# Nanobody substitutions against an N-acetyltransferase domain-containing protein

The target, an N-acetyltransferase domain-containing protein: MTEYKDSLAESFKAGVTTVRNDKFHRYELHVDGELAVISQFLDKPGHIDFIHTETKPQFNGQGLAKVLAHFALDDVVASGKRIIPHCPYIAAYLKKHEGYEQDVDWPAEMPVGEPDNE

The starting nanobody, numbered sequentially like the target: QVQLVESGGGLVQAGGSLRLSCAASGRTFIIYRMGWFRQAQGKEREFVATISLVFGTTYYTNSVKGRFTISRDDATNTVYLQMNSLKPEDTAIYYCAALLFSSSEGGLEPGGYAYWGQGTQVTVSS

In silico complex, binder last:
């Protein structure tokens, strides 16, 4: 991968690790071993459906969610799956960052309040 | 699918305390918040408190701030509502509810919650 141009993300690389956690259905970012950001997903046939991204309050404002989004989206594409961005953060990220256009299936309107029985 | 089971309701004198519990089971990875709502006789169900299952961030309705504390057990899918300095106005059926990750709601309204317990009665006598 060519050097990524987000200089804020580069300044926070020390002590930062990213991982996919299939047990908890999420991508995780850790700072010095402490869980700092998650991106929750549902694993669907042919798709990873991103449904929620959250930063632990003490880590807000450091650009860490952007670092995790980059890792997670690259991992999904590398696995041969397509991206569904129900998560507002991932959706906004995809609108601002090129390179994923052919790997994304943009959702229609999501039903409000309906339980996930799948 | 997620199941919620409440416990801990009862009769208590004004100024007293109760602790409600709610245990979640099933596909709990699809829920990101749990909360407590209450419904007094003749009134609509109202928000009381909510807690994120991710990082533990809490929110309370104004009338219970400083008296009620929502918490979770890190080892289980159980949330608690510690209710101190109880008033007769707190008399209601208390419901545990779970908010899905897929919900577009912010978690302060009953309409966004997909799973509900059966409710537990709290009665505060003067």

All structures and binding effects here are computed predictions, not experimental findings.

## p.Phe29Ser, p.Ile30Val, p.Phe55Pro and p.Tyr115Ser

Binder Phe29 rests on target His25, Ile30 grazes target Leu42, Phe55 covers target Leu35–Val37 and Glu54–Lys56, and Tyr115 has no steady contact. With all four replaced, the binder is predicted to be far looser than the starting design, which stays. No reliable pose emerges. Losing two contacting rings is a plausible cause, though no substitution is isolated.

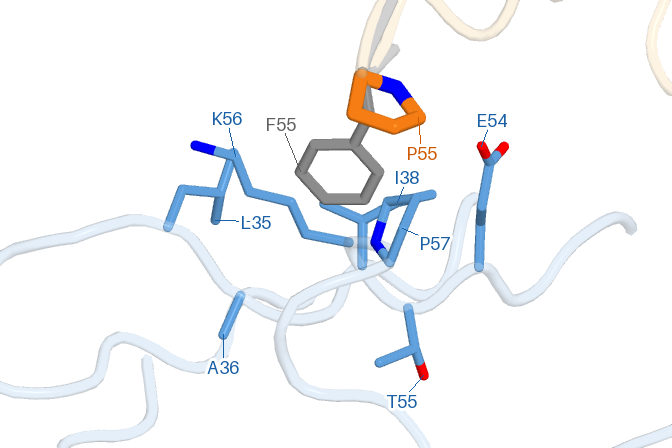
p.Phe55Pro overlaid on the earlier pose near target Leu35, Ala36 and Lys56, with the old side chain gray, the new one orange and target residues blue. Only one of the repeated predictions is pictured each time, with dashes for its possible hydrogen bonds; the text follows the consensus of the predictions, so the two can differ.

## p.Leu100Phe

Binder Leu100, in the CDR3 loop, has no lasting target contact. Against the starting design, this variant wins on predicted affinity by a wide margin and is carried forward.

Phe100 packs against target Leu42, Ile51 and Pro115, a hydrophobic patch that suits its ring. The pose shifts: binder Phe101 trades target Gln40 and His52 for His86, and binder Ser102 hydrogen-bonds to the backbone of target Ile51. That reseating may matter as much as the ring.

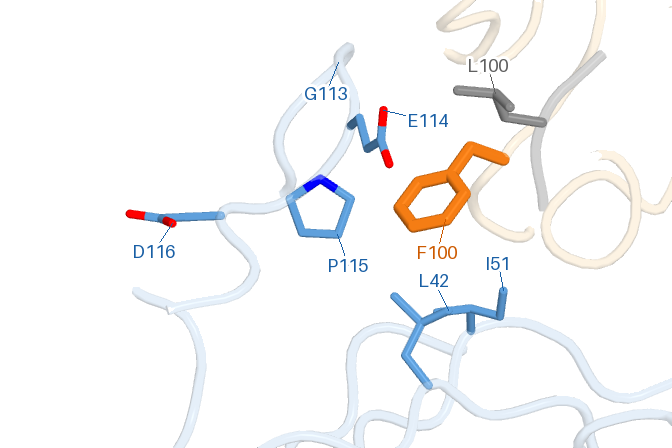
p.Leu100Phe with target Leu42, Ile51 and Pro115.

## p.Ile30Thr and p.Thr57Lys

Binder Ile30 now leans on target Leu42, while Thr57 brushes target Glu54 and Pro57. One would expect this variant to bind much more weakly than the best design so far, so it is dropped. The pose moves, yet Thr30 still meets target Leu42 and Lys57 still skims target Pro57. These contacts do not explain the loss.

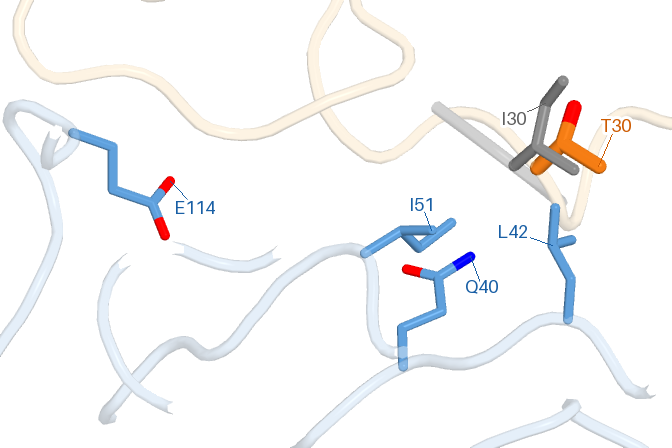
p.Ile30Thr with target Gln40, Leu42 and Ile51.

## p.Tyr32Leu, p.Phe100Gly, p.Ser104Gly and p.Gly111Leu

Binder Tyr32 lies against target His52, and Phe100 against target Leu42, Ile51 and Pro115. Ser104 has no steady partner, and Gly111 grazes target Val112. Modelled affinity sinks far below the best design so far, which stays. The complex has no dependable pose, perhaps because the added glycines remove packing and loosen CDR3.

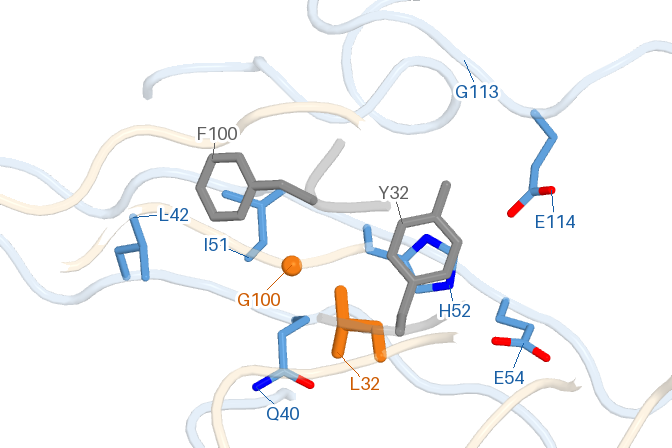
p.Tyr32Leu and p.Phe100Gly with target Leu42, Ile51 and His52.

## p.Tyr32Asn and p.Phe101Tyr

Binder Tyr32 touches target His52, and Phe101 contacts target Ile51, His86 and Pro111. This pair gives a tighter predicted binder than the best design so far, and both substitutions are kept. Asn32 and Tyr101 retain the same partners, so the contacts explain neither the gain nor which substitution supplies it.

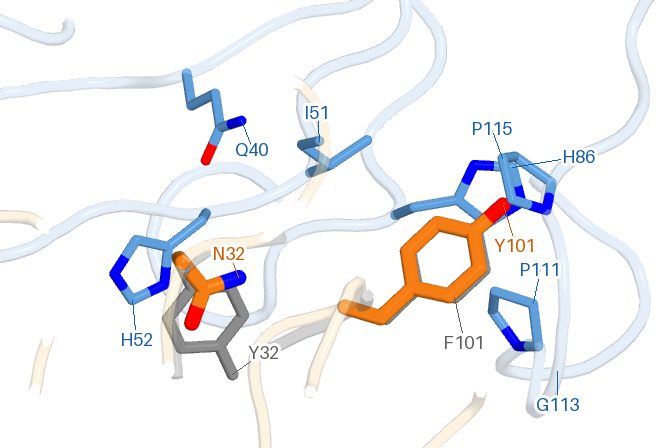
p.Phe101Tyr and p.Tyr32Asn with target Ile51, His52, His86 and Pro111.

## p.Ile31Leu and p.Ala114Gly

Binder Ile31 only skims target Gln40, as Ala114 does target Gly113 and Glu114. Against the best design so far, the variant roughly ties on computed affinity and is not kept. Leu31 loses steady contact, and Gly114 brushes target Val112 and Gly113. Target Glu114 gains a salt bridge with binder Arg27 and packing from Phe100, apparently without net benefit.

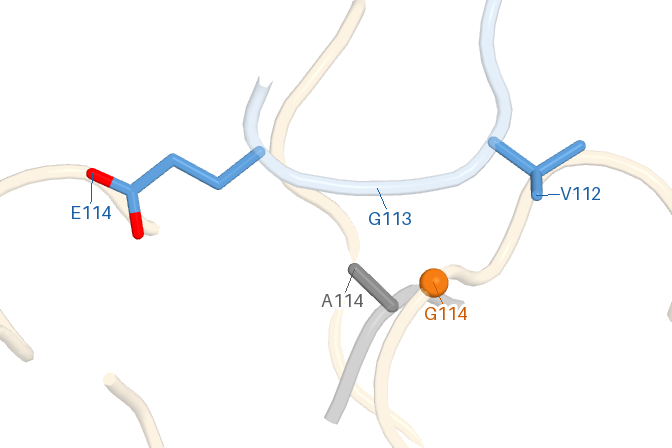
p.Ala114Gly with target Val112, Gly113 and Glu114.

## p.Ile30Tyr and p.Tyr101Ile

Binder Ile30 sits on target Leu42, and Tyr101 on target Ile51, His86 and Pro111. One would expect this variant to bind far more weakly than the best design so far, and it is discarded.

Tyr30 keeps target Leu42 and takes over from binder Phe29 in hydrogen-bonding to target Gln40 through its backbone. In the shifted pose, Ile101 reaches only target Pro111, and binder Phe100 leaves target Leu42 and Ile51. A short, branched side chain at 101 may be unable to anchor the loop.

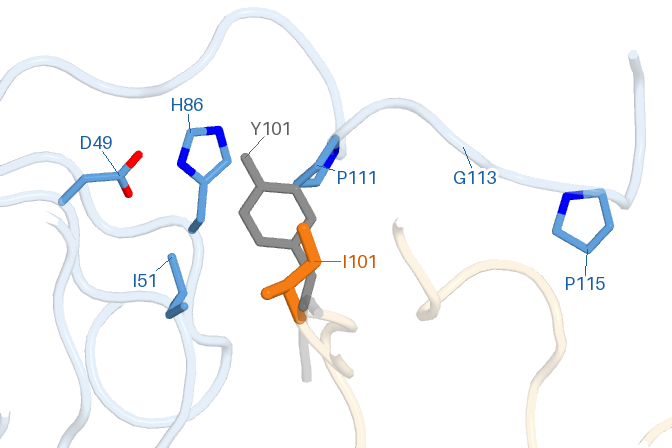
p.Tyr101Ile with target Ile51, His86 and Pro111.

## p.Phe100Arg

Binder Phe100 covers target Leu42, Ile51 and Pro115. Predicted affinity stays about level with the best design so far, so Phe100 remains.

Arg100 merely grazes target Ile51. Binder Asn32 gains a hydrogen bond to target Gln40, and Ser102 trades its side-chain bond to target Ile51 for backbone bonds to target His52 and Thr53. These may offset the lost ring and the thinner packing of binder Val54 and Phe55.

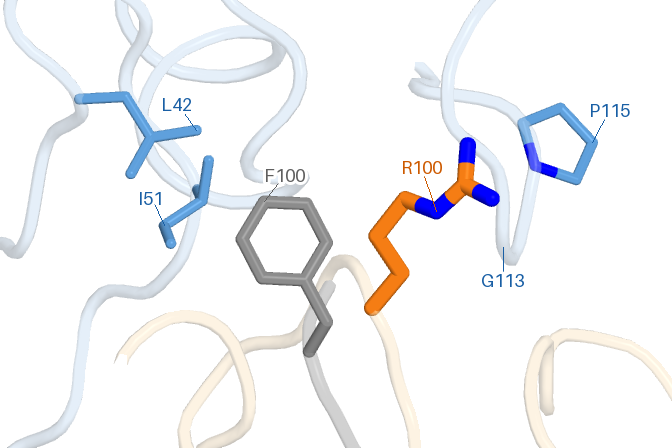
p.Phe100Arg with target Leu42, Ile51 and Pro115.

## p.Phe29Asn, p.Asn32Asp, p.Ser52Gly and p.Phe55Leu

Binder Phe29 contacts target His25 and Gln40, Asn32 meets target His52, and Ser52 hydrogen-bonds to target Glu54. Phe55 spans target Leu35, Ala36 and Glu54–Lys56. The resulting binder is modelled as much looser than the best design so far and is set aside. No credible pose appears, possibly because two rings and a hydrogen-bonding hydroxyl go at once.

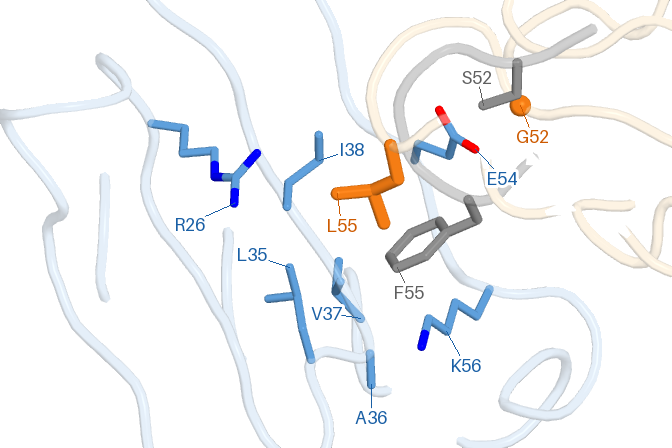
p.Phe55Leu and p.Ser52Gly with target Leu35, Ala36, Glu54 and Lys56.

## p.Phe29Asn and p.Phe55Val

Binder Phe29 rests on target His25, and Phe55 on target Leu35, Ala36 and Glu54–Lys56. Against the best design so far, this variant loses heavily on predicted affinity and is dropped. Again the pose is unresolved. At least one ring probably matters, but since they are replaced together we cannot say which.

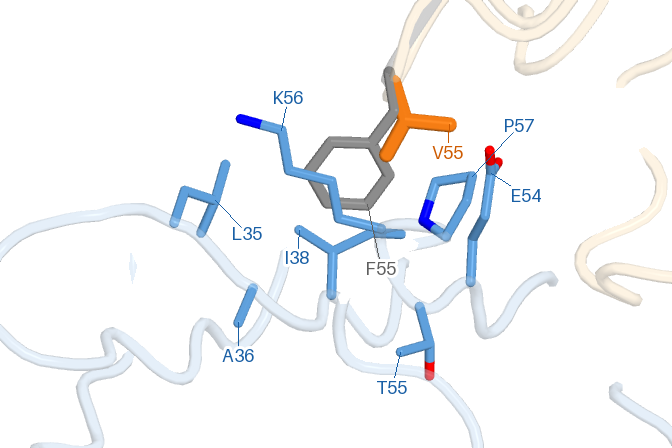
p.Phe55Val overlaid on the earlier pose near target Leu35, Ala36 and Lys56.

## p.Ile30Leu, p.Arg33Asn, p.Leu99Arg and p.Phe100Leu

Binder Ile30 touches target Leu42, and Phe100 touches target Leu42, Ile51 and Pro115. Arg33 and Leu99 have no steady contacts. One would expect this variant to bind more tightly than the best design so far, and all four substitutions go forward.

Leu30's backbone hydrogen-bonds to target Gln40, Leu100 packs on target Ile51, Gly113 and Glu114, and Asn33 and Arg99 stay uninvolved. Binder Arg27 gains a salt bridge to target Glu114, while Asn32 and Tyr101 hydrogen-bond to target Gln40 and Asp49, respectively. This polar network may explain the gain. Leucine made no steady contact at 100 in the starting design, so its role seems to depend on its surroundings.

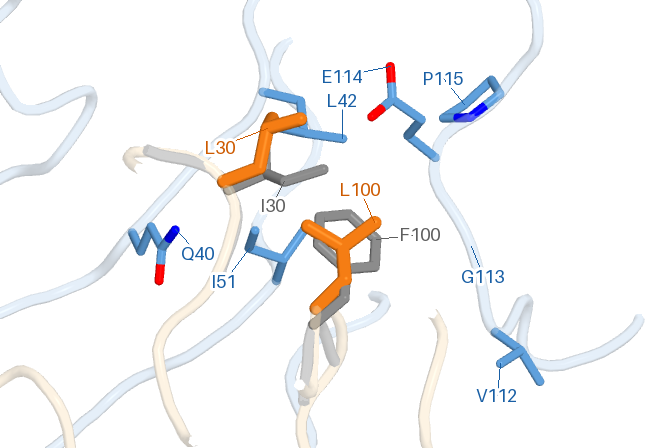
p.Phe100Leu and p.Ile30Leu with target Gln40, Ile51, Gly113 and Glu114.

## p.Leu30Ile, p.Leu100Pro, p.Tyr101Phe and p.Glu105Gly

Binder Leu30 bonds to target Gln40, Leu100 meets target Ile51, Gly113 and Glu114, and Glu105 has no steady contact. Tyr101 bonds to target Asp49 and packs among target Ile51, His86, Met110 and Pro111. Computed affinity falls far below the best design so far, which is retained.

The pose shifts, Ile30 only grazes target Leu42, and neither Pro100 nor Gly105 holds a contact. Phe101 returns to its starting partners, target Gln40, Ile51 and His52, while binder Arg27 and Asn32 lose their bonds. Proline may distort the loop, and phenylalanine lacks the hydroxyl for target Asp49.

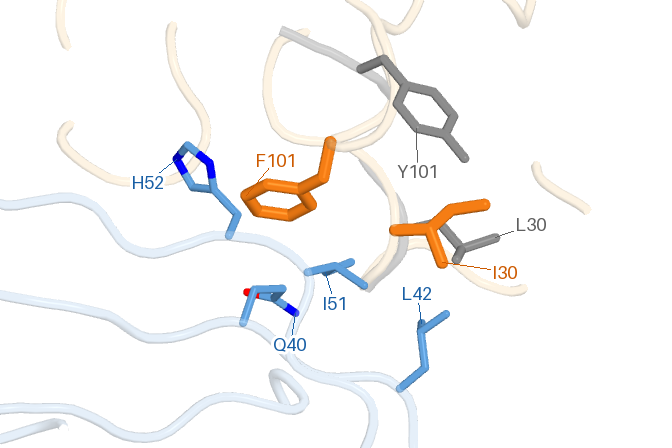
p.Tyr101Phe and p.Leu30Ile, with the old binder overlaid on the new pose, near target Gln40, Leu42, Ile51 and His52.

## p.Ser102Ile

Binder Ser102 hydrogen-bonds to the backbone of target Ile51 through both its backbone and side chain, and touches target His52. This substitution yields a far looser predicted binder than the best design so far and is not kept. Ile102 retains only the packing on target His52. It has no hydroxyl, and its bulk probably holds the backbones apart.

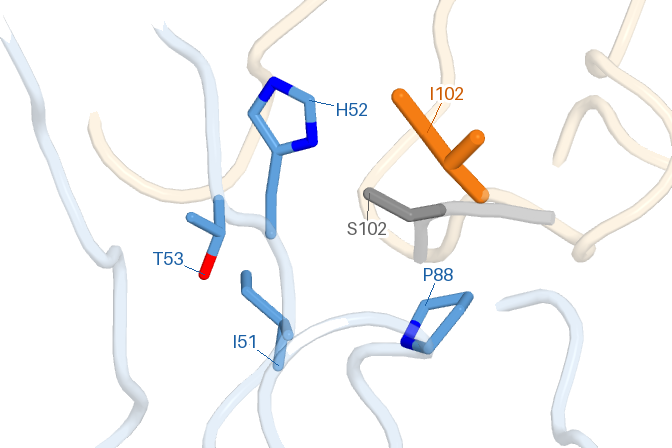
p.Ser102Ile with target Ile51, His52 and Thr53.

## p.Tyr101Val

Binder Tyr101 bonds to target Asp49 amid target Ile51, His86, Met110 and Pro111. Against the best design so far, the variant loses badly on modelled affinity, so tyrosine stays. No trustworthy pose forms. Valine likely lacks both the reach to fill this site and any means of bonding to target Asp49.

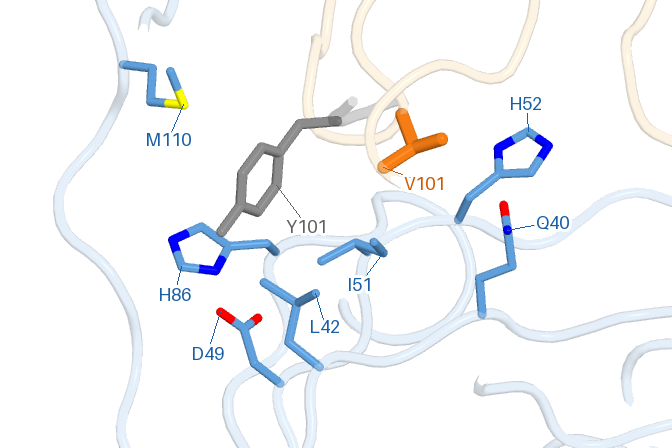
p.Tyr101Val with target Asp49, Ile51, His86 and Met110.

## p.Leu30Tyr and p.Leu100Tyr

Binder Leu30's backbone bonds to target Gln40, and Leu100 lies against target Ile51, Gly113 and Glu114. One would expect this variant to bind about as tightly as the best design so far, which stays.

Tyr30 keeps that bond, adds one to target His25 and packs on target His25, Leu42 and Ile51. Tyr100 meets target Ile51 and Pro115. The gains may be cancelled by losses, including binder Arg27's salt bridge and Phe29's bond to target Gln40.

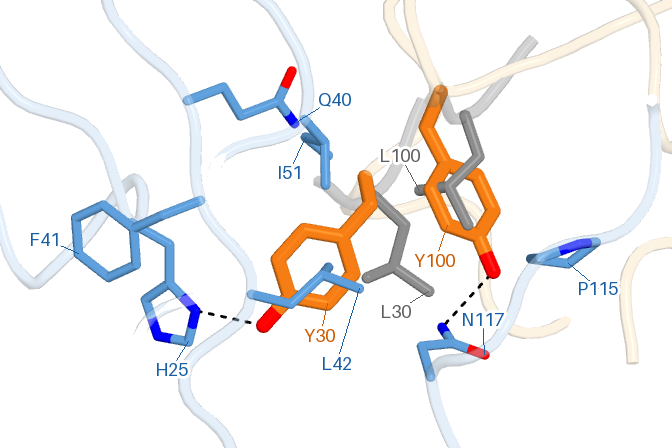
p.Leu30Tyr and p.Leu100Tyr with target His25, Leu42, Ile51 and Pro115.

## p.Val54Ile

Binder Val54, in CDR2, packs against target Ile38 and Glu54. Predicted affinity stays roughly level with the best design so far, and valine is retained. Ile54 has the same partners, so its extra carbon appears to add little.

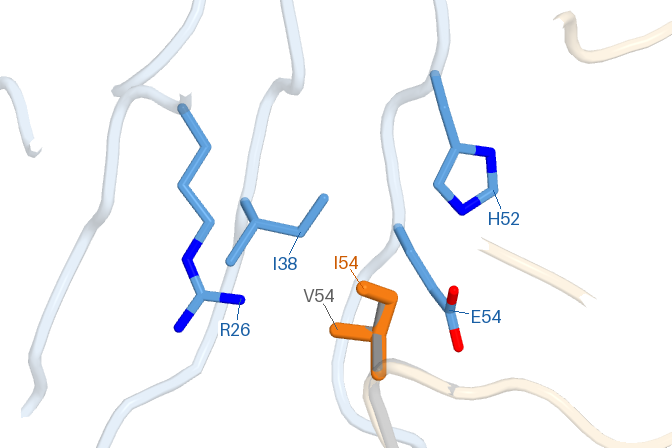
p.Val54Ile with target Ile38 and Glu54.

## What this target wants from a binder

The best design overall carries p.Ile30Leu, p.Tyr32Asn, p.Arg33Asn, p.Leu99Arg and p.Phe101Tyr. It has a confidently modelled interface and is predicted to bind far more tightly than the start.

Its sequence: QVQLVESGGGLVQAGGSLRLSCAASGRTFLINNMGWFRQAQGKEREFVATISLVFGTTYYTNSVKGRFTISRDDATNTVYLQMNSLKPEDTAIYYCAARLYSSSEGGLEPGGYAYWGQGTQVTVSS

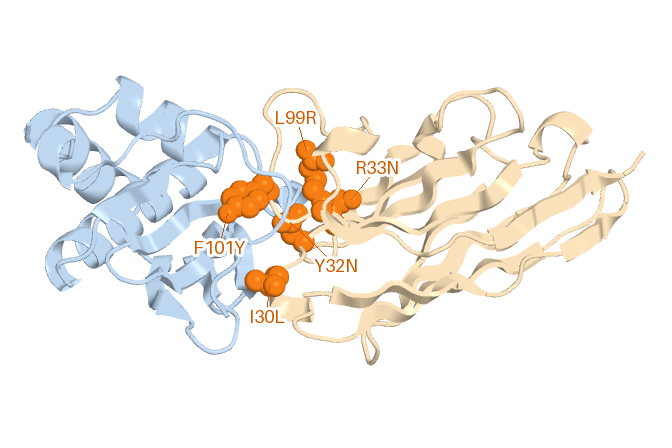
The final complex, with the target pale blue, the binder pale orange and side chains that differ from the start as orange spheres.

The predictions favor a CDR3 anchored on the target strand carrying Asp49 and Ile51. Binder position 101 wants an aromatic ring, preferably tyrosine to bond with target Asp49, and 102 a small serine that bonds to the target backbone. Position 100 accepts leucine, phenylalanine, tyrosine or arginine, depending on context.

Elsewhere on the binder, they favor keeping Phe29 against target His25 and Phe55 over target Leu35–Lys56 at the two strand segments it bridges. Valine or isoleucine suits position 54. Binder Asn32, Ser52 and Arg27 offer polar partners to target Gln40, Glu54 and Glu114, respectively, though none is tested alone.

The clearest things to avoid are valine at binder position 101 and isoleucine at 102. Isoleucine at 101, glycine or proline at 100, and replacing both Phe29 and Phe55 also look unfavorable, on the weaker evidence of combined substitutions.